Designing a minibinder against a Marinilabiliaceae STAS domain protein

The target was a STAS domain-containing protein from Marinilabiliaceae, and the sequence used may cover just one of its domains. The site was a mostly helical surface with a hydrophobic patch and polar residues in and around it.

Target sequence: MDTAFSVDVKHDKNQSKILISGELIINHICKIRESILDAVDFSNNLDIRITNPSSLDVTFIQLMSSVKKSFENKGKECTIEGMFSEEIHGLISNAGFNNLFKL

Starting binder, 72 residues: SMKKFFLEMASEFLSESDPENRELYKEFMKMQIEDMKDNGVPPEDIAKVLRYSAEKVKDEDPEFAEFLLSQI

Computed backbone of the complex, before any changes:
Amino acid sequence: MDTAFSVDVKHDKNQSKILISGELIINHICKIRESILDAVDFSNNLDIRITNPSSLDVTFIQLMSSVKKSFENKGKECTIEGMFSEEIHGLISNAGFNNLFKL
Amino acid sequence: SMKKFFLEMASEFLSESDPENRELYKEFMKMQIEDMKDNGVPPEDIAKVLRYSAEKVKDEDPEFAEFLLSQI
């Protein structure tokens, strides 16, 4: 039984890592947000990697922006690295979020 | 820009037919308005974006237009 999205969390001593894939859209955004919030600890830096999502919409982009801002407000770093299709890359660029995602 | 991103989210709201998802878009639009404020966008410019969006959508979705105006 396949799930529509995946959020995998790994905690090292000094860093949290989150891998995200699948359908990153409004239909799943609440569960994706909950998975991240349940996993994050603002005492450590966060590394998010988004791997070949099958779809992505503006709600996911806003969620990533909000997570990054929350960490920076606490004096922590949040890096977000994405492997995106040409279409999704265009969405991010048109929205003006080129510096949100390290490619 | 943050203003263009807001307009894109408003456009996606118009295409959304699921009531629960429409409420989620509104929640995310409120988050985006706070981002604009935190990034120093003047209140008058935020109000302009909201009024422009409301005017663009009011014939198709008057309740959504009222929501947008309520954020001013």

Nothing was tested in an assay, and all structures and effects on binding were predicted by a model.

At the start, the binder's first helix lay against the target's Val58, Ile61, Gln62, Ala95 and Phe97. Its second helix ran from the target's Ile26 and Cys30, past Ile29, Thr59, Gln62 and Leu63, to Lys69. Each step mutated the running best and was compared with it.

Step 1 was Met9→Phe, in the binder's first helix, where methionine had packed against the target's Val58 and Gln62. The predicted interface was far better than that of the starting design, and Phe9 was carried forward. The ring kept both partners, while the binder gained hydrogen bonds from Glu12 to the target's Val58 backbone and from Asp35 to its Ser65. A larger, more rigid side chain probably filled this space more snugly.

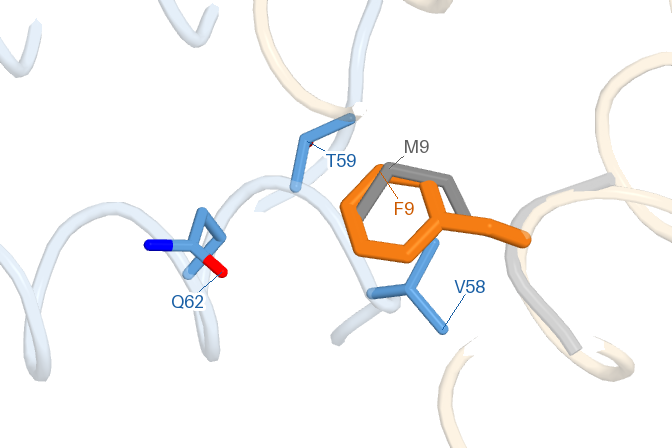
Met9→Phe beside the target's Val58, Thr59 and Gln62, with the old side chain gray, the new one orange and target residues blue. Throughout, dashed lines are the polar contacts of just the one model drawn; the description keeps to bonds found in a majority of the models.

Step 2 was Glu12→Gln, further along that helix. The glutamate had packed on the target's Val58 and bonded to its backbone, close to the like charge of Asp57. The mutation was expected to make the binder inferior to the running best, and it was dropped. Glutamine kept the packing but lost the hydrogen bond, which may have been worth more than the relief from repulsion.

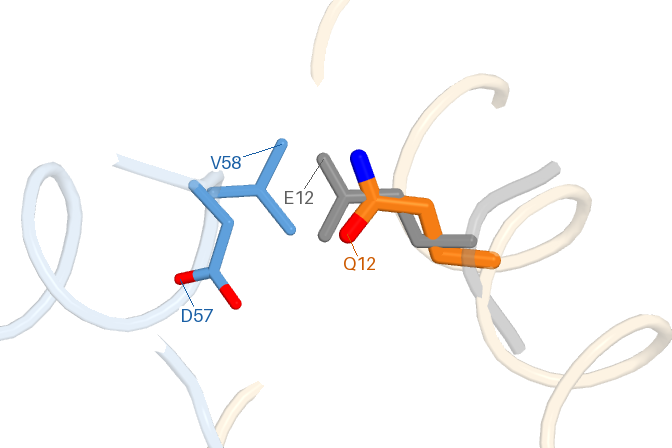
Glu12→Gln with the target's Asp57 and Val58.

Step 3 paired Glu12→Gln with Asp35→Leu in the second helix. Glu12 had the same contacts with Val58, and Asp35 had made hydrogen bonds to the target's Gln62 and Ser65 and a salt bridge to Lys69. Carrying both, the binder was predicted to bind better than the running best, and both were kept. Leu35 packed on Ser65 and Lys69, and the binder's Asn39 gained a hydrogen bond to Lys69 as Asp38 lost its salt bridge there. Since Gln12 alone had hurt, the gain pointed to leucine, which may suit the long carbon stem of lysine and costs less to bury than aspartate.

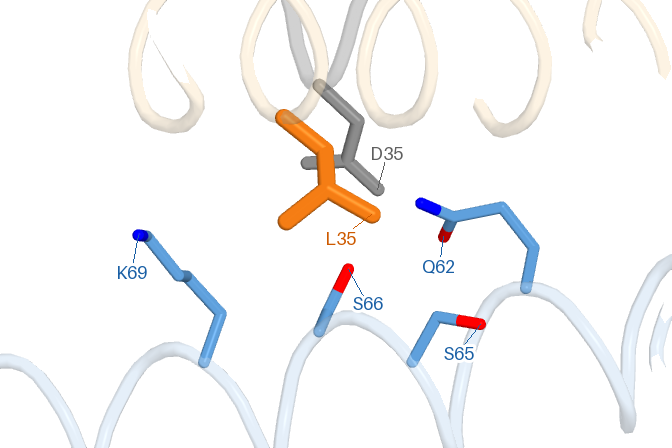
Asp35→Leu with the target's Gln62, Ser65, Ser66 and Lys69.

Step 4 was Val49→Ile, at a third-helix position with no steady target contact. The modelled interface was about equal to that of the running best, so valine stayed. Isoleucine also stood clear of the target, and its extra carbon apparently mattered little.

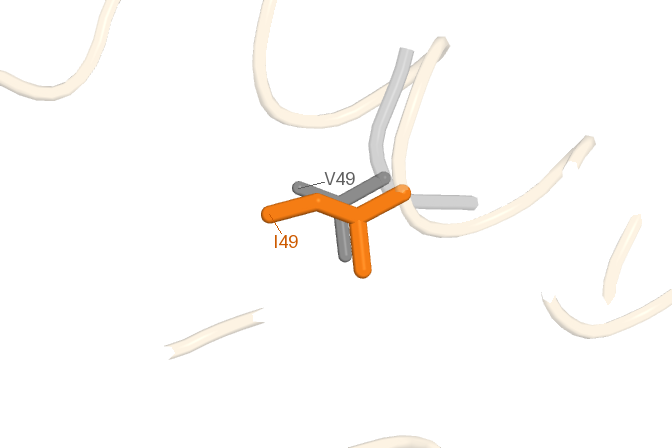
Val49→Ile, with no target residue near enough to draw.

Step 5 was Met31→Tyr, in the second helix, where methionine had rested on the target's Gln62. In predicted binding, the variant was far inferior to the running best. Tyr31 packed on and hydrogen-bonded to the target's Ser66, but the binder's Phe9 and Gln32 lost their packing on Gln62, and Tyr25 lost Val58. The bulky ring probably won its own contact by unsettling several others.

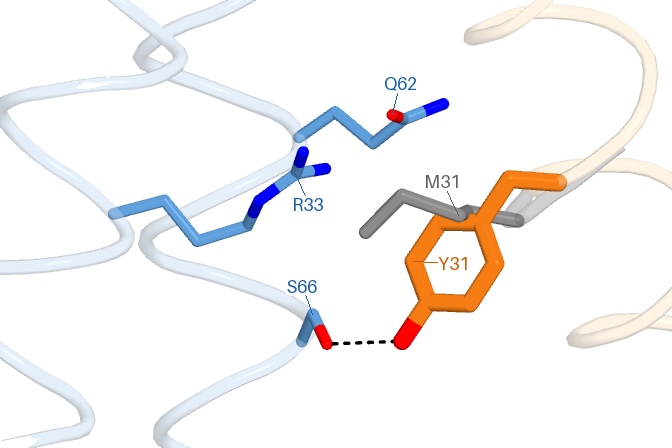
Met31→Tyr with the target's Arg33, Gln62 and Ser66.

Step 6 was Phe28→Leu, in the middle of the second helix, where the ring had covered the target's Ile29, Thr59 and Gln62. With leucine, the binder was predicted to bind worse than the running best. Leu28 packed only on Thr59, with a backbone hydrogen bond to Gln62, and the binder's Tyr25, Met31 and Gln32 also lost packing. Leucine was hydrophobic but seemingly too small to span the patch.

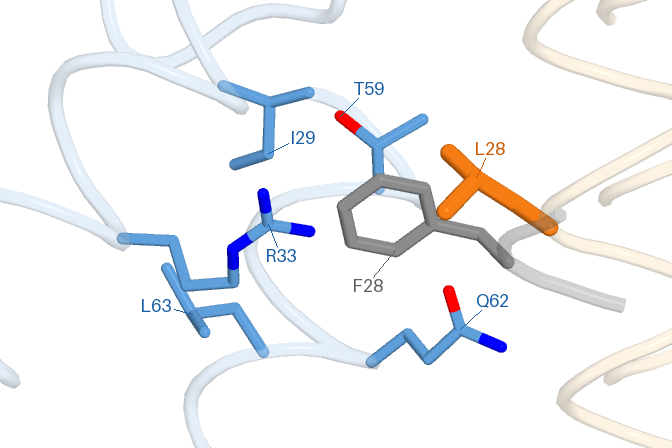
Phe28→Leu with the target's Ile29, Arg33, Thr59, Gln62 and Leu63.

Step 7 was Phe28→Asn, replacing the same ring over Ile29, Thr59 and Gln62. The computed interface was far worse than that of the running best. Asn28 touched Thr59 and Gln62 and hydrogen-bonded to the latter, but missed Ile29, while the binder's Phe9 and Met31 came off Gln62. A polar bond was probably poor compensation for the lost hydrophobic surface.

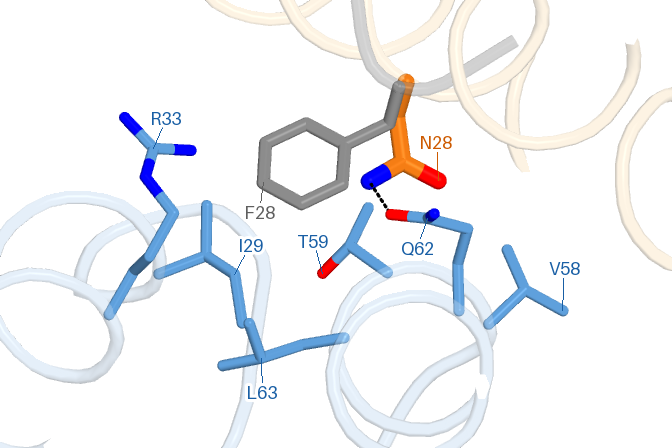
Phe28→Asn with the target's Ile29, Arg33, Val58, Thr59, Gln62 and Leu63.

Step 8 was Gln12→Trp, where glutamine had packed on the target's Val58. The mutation was expected to leave the binder far inferior to the running best. The variant could not be placed reliably on the target, so there were no contacts to read, though the indole may simply have been too large.

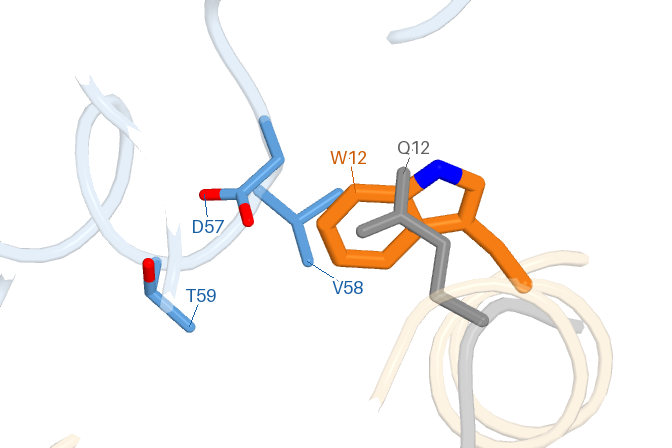
Gln12→Trp laid onto the earlier design's pose, with the target's Asp57, Val58 and Thr59.

Step 9 was Asp38→Asn, late in the second helix, where aspartate had only grazed the target's Lys69 and Asn73. Carrying it, the binder was predicted to bind far worse than the running best. Again no trustworthy pose emerged. The faint contacts did not explain so large a loss, although a negative charge near Lys69 could have helped without a steady salt bridge.

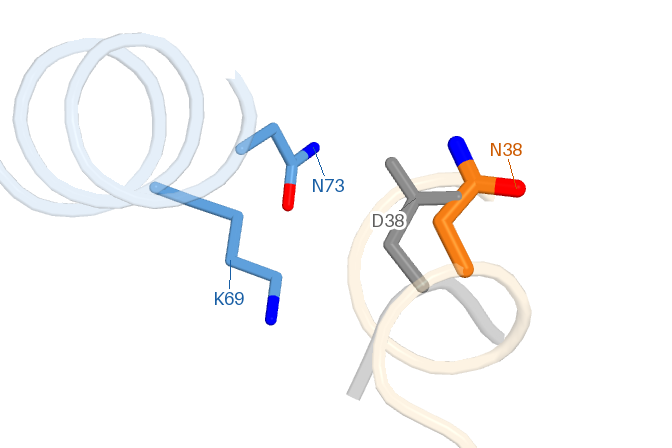
Asp38→Asn laid onto the earlier design's pose, with the target's Lys69 and Asn73.

Step 10 was Gln12→Ser, another replacement of the glutamine resting on the target's Val58. The predicted interface was far worse than that of the running best. Serine scarcely reached Val58 and the binder shifted, gaining some second-helix contacts but losing those of Glu8 with Val58, Phe9 with Gln62 and Asn21 with Ile26. Together with the tryptophan result, this suggested that the position needed the length and slim shape of glutamate or glutamine.

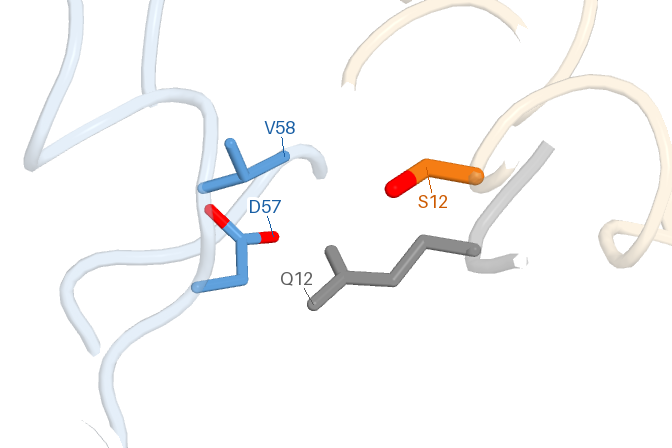
Gln12→Ser with the target's Asp57 and Val58.

Step 11 was Asp38→Met, at the aspartate lying loosely by the target's Lys69 and Asn73. For modelled binding, this made the design far inferior to the running best. Methionine found no lasting partner and the pose moved, taking the binder's Phe5 off Val58, Asn21 off Ile26 and Leu24 off Cys30, with new contacts forming elsewhere. Both replacements at position 38 had removed its charge, a plausible common cause.

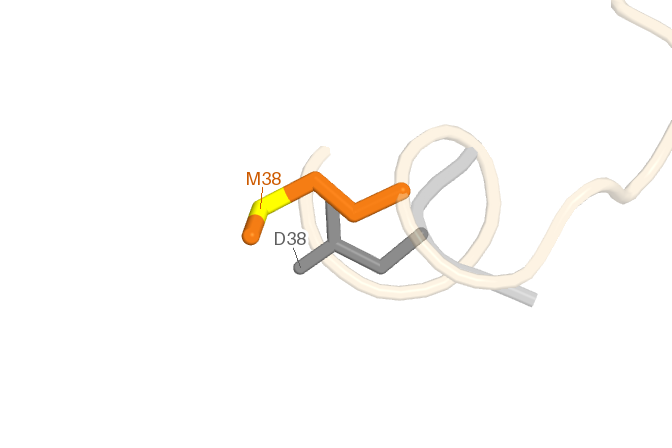
Asp38→Met, with the old binder laid onto the new pose and no target residue near enough to draw.

Step 12 combined Ser1→Thr and Leu24→Tyr. The binder's terminal serine had brushed the target's Ala95 and Gly96, and Leu24, in the second helix, had packed on Ile26 and Cys30. With the pair, the binder was predicted to bind far worse than the running best. Both new residues kept the old partners, so the contacts offered no explanation, and neither mutation could be singled out.

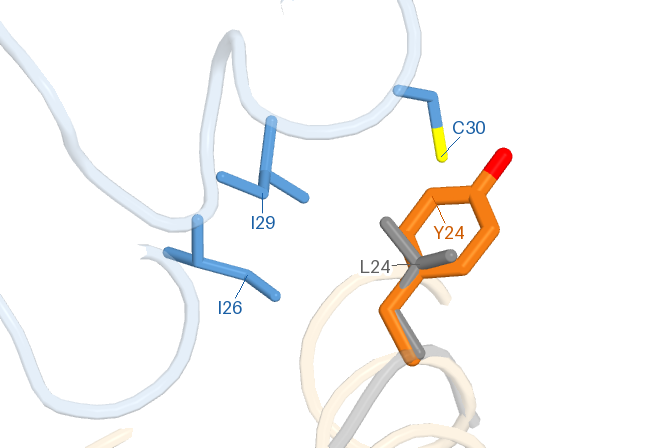
Leu24→Tyr with the target's Ile26, Ile29 and Cys30.

Step 13 combined Glu8→Lys and Tyr25→Arg. Glu8, in the first helix, had packed on the target's Val58, and Tyr25, in the second, on Ile26, Val58 and Thr59. The computed interface was far worse than that of the running best. The model settled on no dependable pose. Two positive charges beside a largely hydrophobic patch may have been hard to accommodate, but their effects could not be separated.

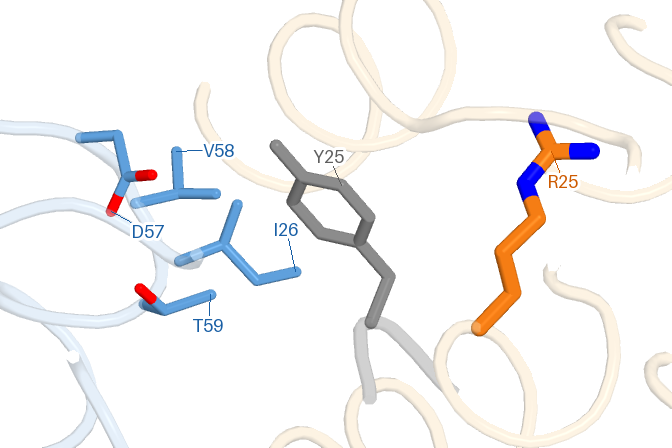
Tyr25→Arg laid onto the earlier design's pose, with the target's Ile26, Asp57, Val58 and Thr59.

Step 14 was Phe28→Lys, once more removing the ring from the target's Ile29, Thr59 and Gln62. The variant was expected to be a far poorer binder than the running best. Its placement was too uncertain to give contacts. Like leucine and asparagine, lysine lacked a broad flat face, and it would probably have buried a charge as well.

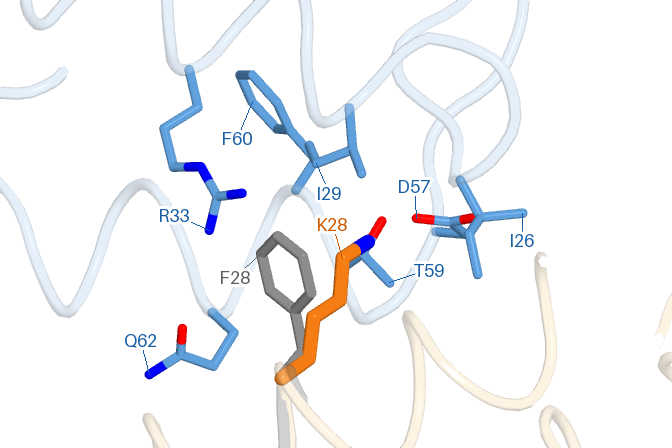
Phe28→Lys laid onto the earlier design's pose, with the target's Ile26, Ile29, Arg33, Asp57, Thr59, Phe60 and Gln62.

Step 15 was Met31→Asn, at the methionine that packed on the target's Gln62. Carrying it, the binder was predicted to bind better than the running best, and Asn31 was kept. It only skimmed the target's Arg33 and Gln62, while the binder's Asp38 gained a hydrogen bond to Asn73. Set against the tyrosine result, this suggested that a smaller, polar residue left the helix room to settle.

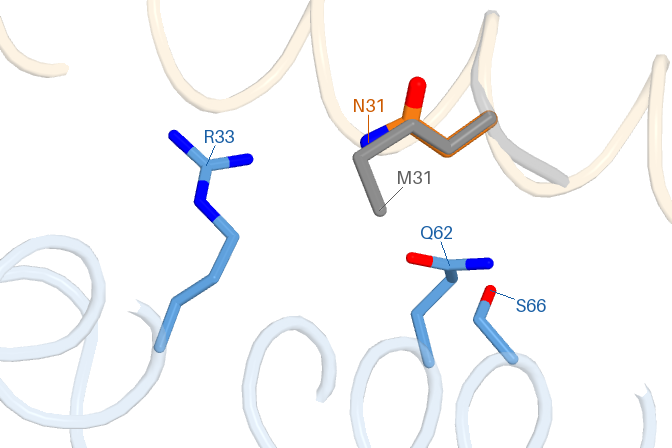
Met31→Asn with the target's Arg33, Gln62 and Ser66.

Step 16 combined Val49→Ile and Asp59→Lys, both in the binder's third helix and neither in steady contact with the target. The predicted interface was better than that of the running best, and both were carried forward. The new residues also stayed off the target, while the binder's Gln32 gained a hydrogen bond to Gln62 and Asp38 lost its bond to Asn73. Ile49 alone had been neutral in an earlier design, which hinted at Lys59 or the combination. Any effect was presumably indirect, through the binder's fold or charge.

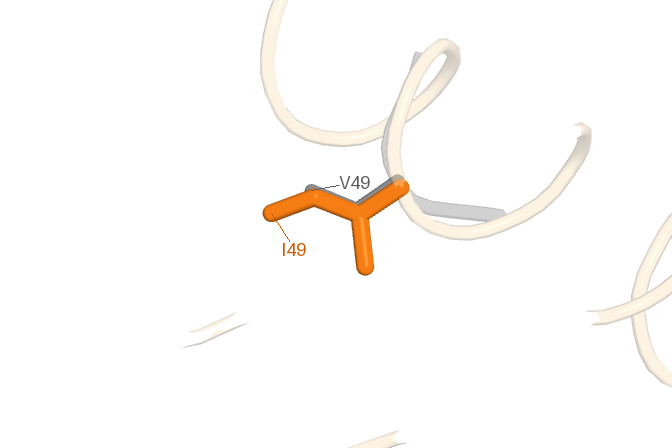
Val49→Ile, with no target residue close enough to show.

Step 17 combined Glu8→Arg and Tyr25→His. Glu8 had by then packed on the target's Val58 and Leu91, and Tyr25 on Ile26, Val58 and Thr59. In predicted binding, the pair made the design far inferior to the running best. Arg8 held no steady contact and His25 kept only Ile26, while the pose shifted and the binder's Phe5 left Ile61 and Phe97. Thinner coverage of Val58 was a likely cause, though neither mutation was tested alone.

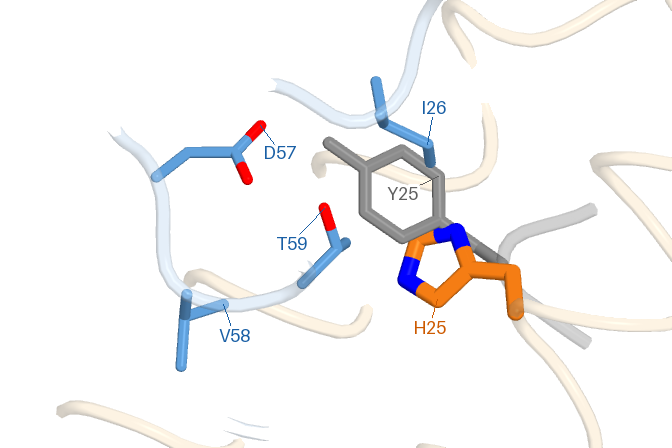
Tyr25→His with the target's Ile26, Asp57, Val58 and Thr59.

Step 18 combined Ser1→Glu and Asp38→Asn, at residues that had lightly touched the target's Ala95 and Gly96, and its Lys69, respectively. With both, the binder was expected to bind far worse than the running best. The light contacts remained, but the binder's Glu8 lost Leu91, Tyr25 lost Val58 and Gln32 lost its packing on Gln62. Asn38 had been damaging alone in step 9 and might have sufficed here, leaving the role of Glu1 unknown.

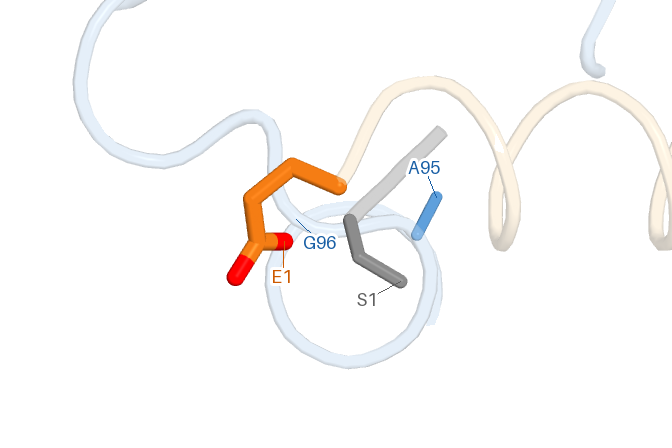
Ser1→Glu with the target's Ala95 and Gly96.

Step 19 combined Met2→Tyr and Leu35→Asp. Met2, early in the first helix, had just reached the target's Phe97, and Leu35 had packed on Ser65 and Lys69. The modelled interface was far worse than that of the running best. Tyr2 made no steady contact, Asp35 merely grazed Ser65 without regaining its old salt bridge, and the binder's Gln32 lost its hydrogen bond to Gln62. This agreed with the preference for leucine in step 3, although Tyr2 may have contributed.

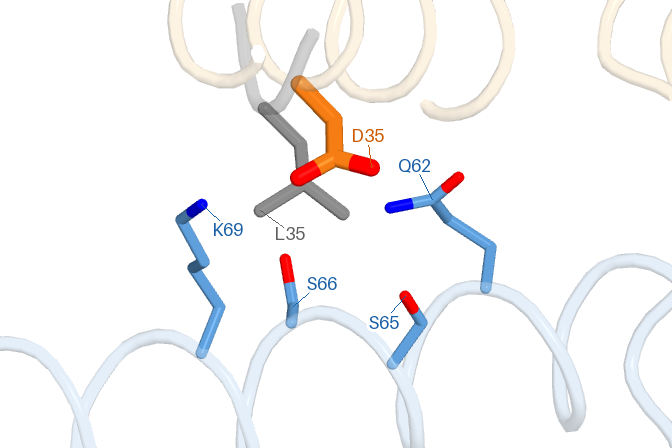
Leu35→Asp with the target's Gln62, Ser65, Ser66 and Lys69.

The best design overall came from step 16 and carried Met9→Phe, Glu12→Gln, Met31→Asn, Asp35→Leu, Val49→Ile and Asp59→Lys. It was predicted to bind far better than the start, with a confidently modelled interface.

Final binder: SMKKFFLEFASQFLSESDPENRELYKEFMKNQIELMKDNGVPPEDIAKILRYSAEKVKKEDPEFAEFLLSQI

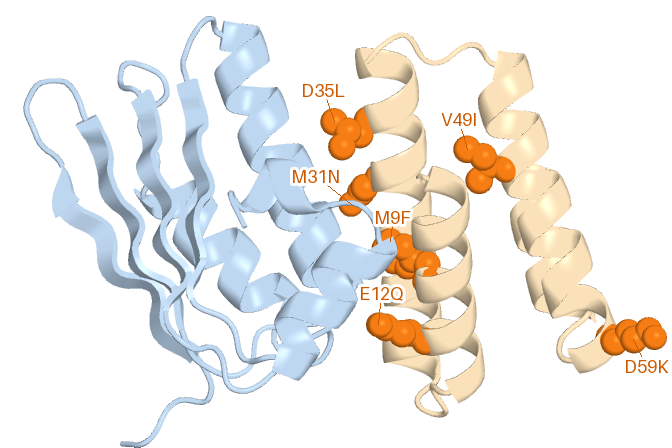
The whole final complex, with the target pale blue, the binder pale orange and the side chains that differ from the start as orange spheres.

The predictions favored two helices covering the target's hydrophobic patch and its neighboring Gln62. On the binder's first helix, Phe5 lay on Val58, Ile61 and Phe97, Glu8 on Val58 and Leu91, and Phe9, preferred to methionine, on Val58 and Gln62. Position 12 did best with a long, slim polar side chain that could reach the Val58 backbone, as Gln12 did in the final design, though glutamate had won the direct comparison.

On the second helix, the predictions favored phenylalanine at 28 over the target's Ile29, Thr59 and Gln62, a small polar residue at 31, leucine at 35 against Ser65 and Lys69, and aspartate at 38. Asn21, Leu24 and Tyr25 covered the target's Ile26, while polar links ran from the binder's Glu27 to Arg33, Gln32 to Gln62 and Asn39 to Lys69. The predictions went against smaller or charged residues at 28, a bulky ring at 12 or 31, serine at 12 and loss of the charge at 38. They also disfavored a positive residue at 8 combined with replacement of Tyr25, though that evidence came only from paired mutations.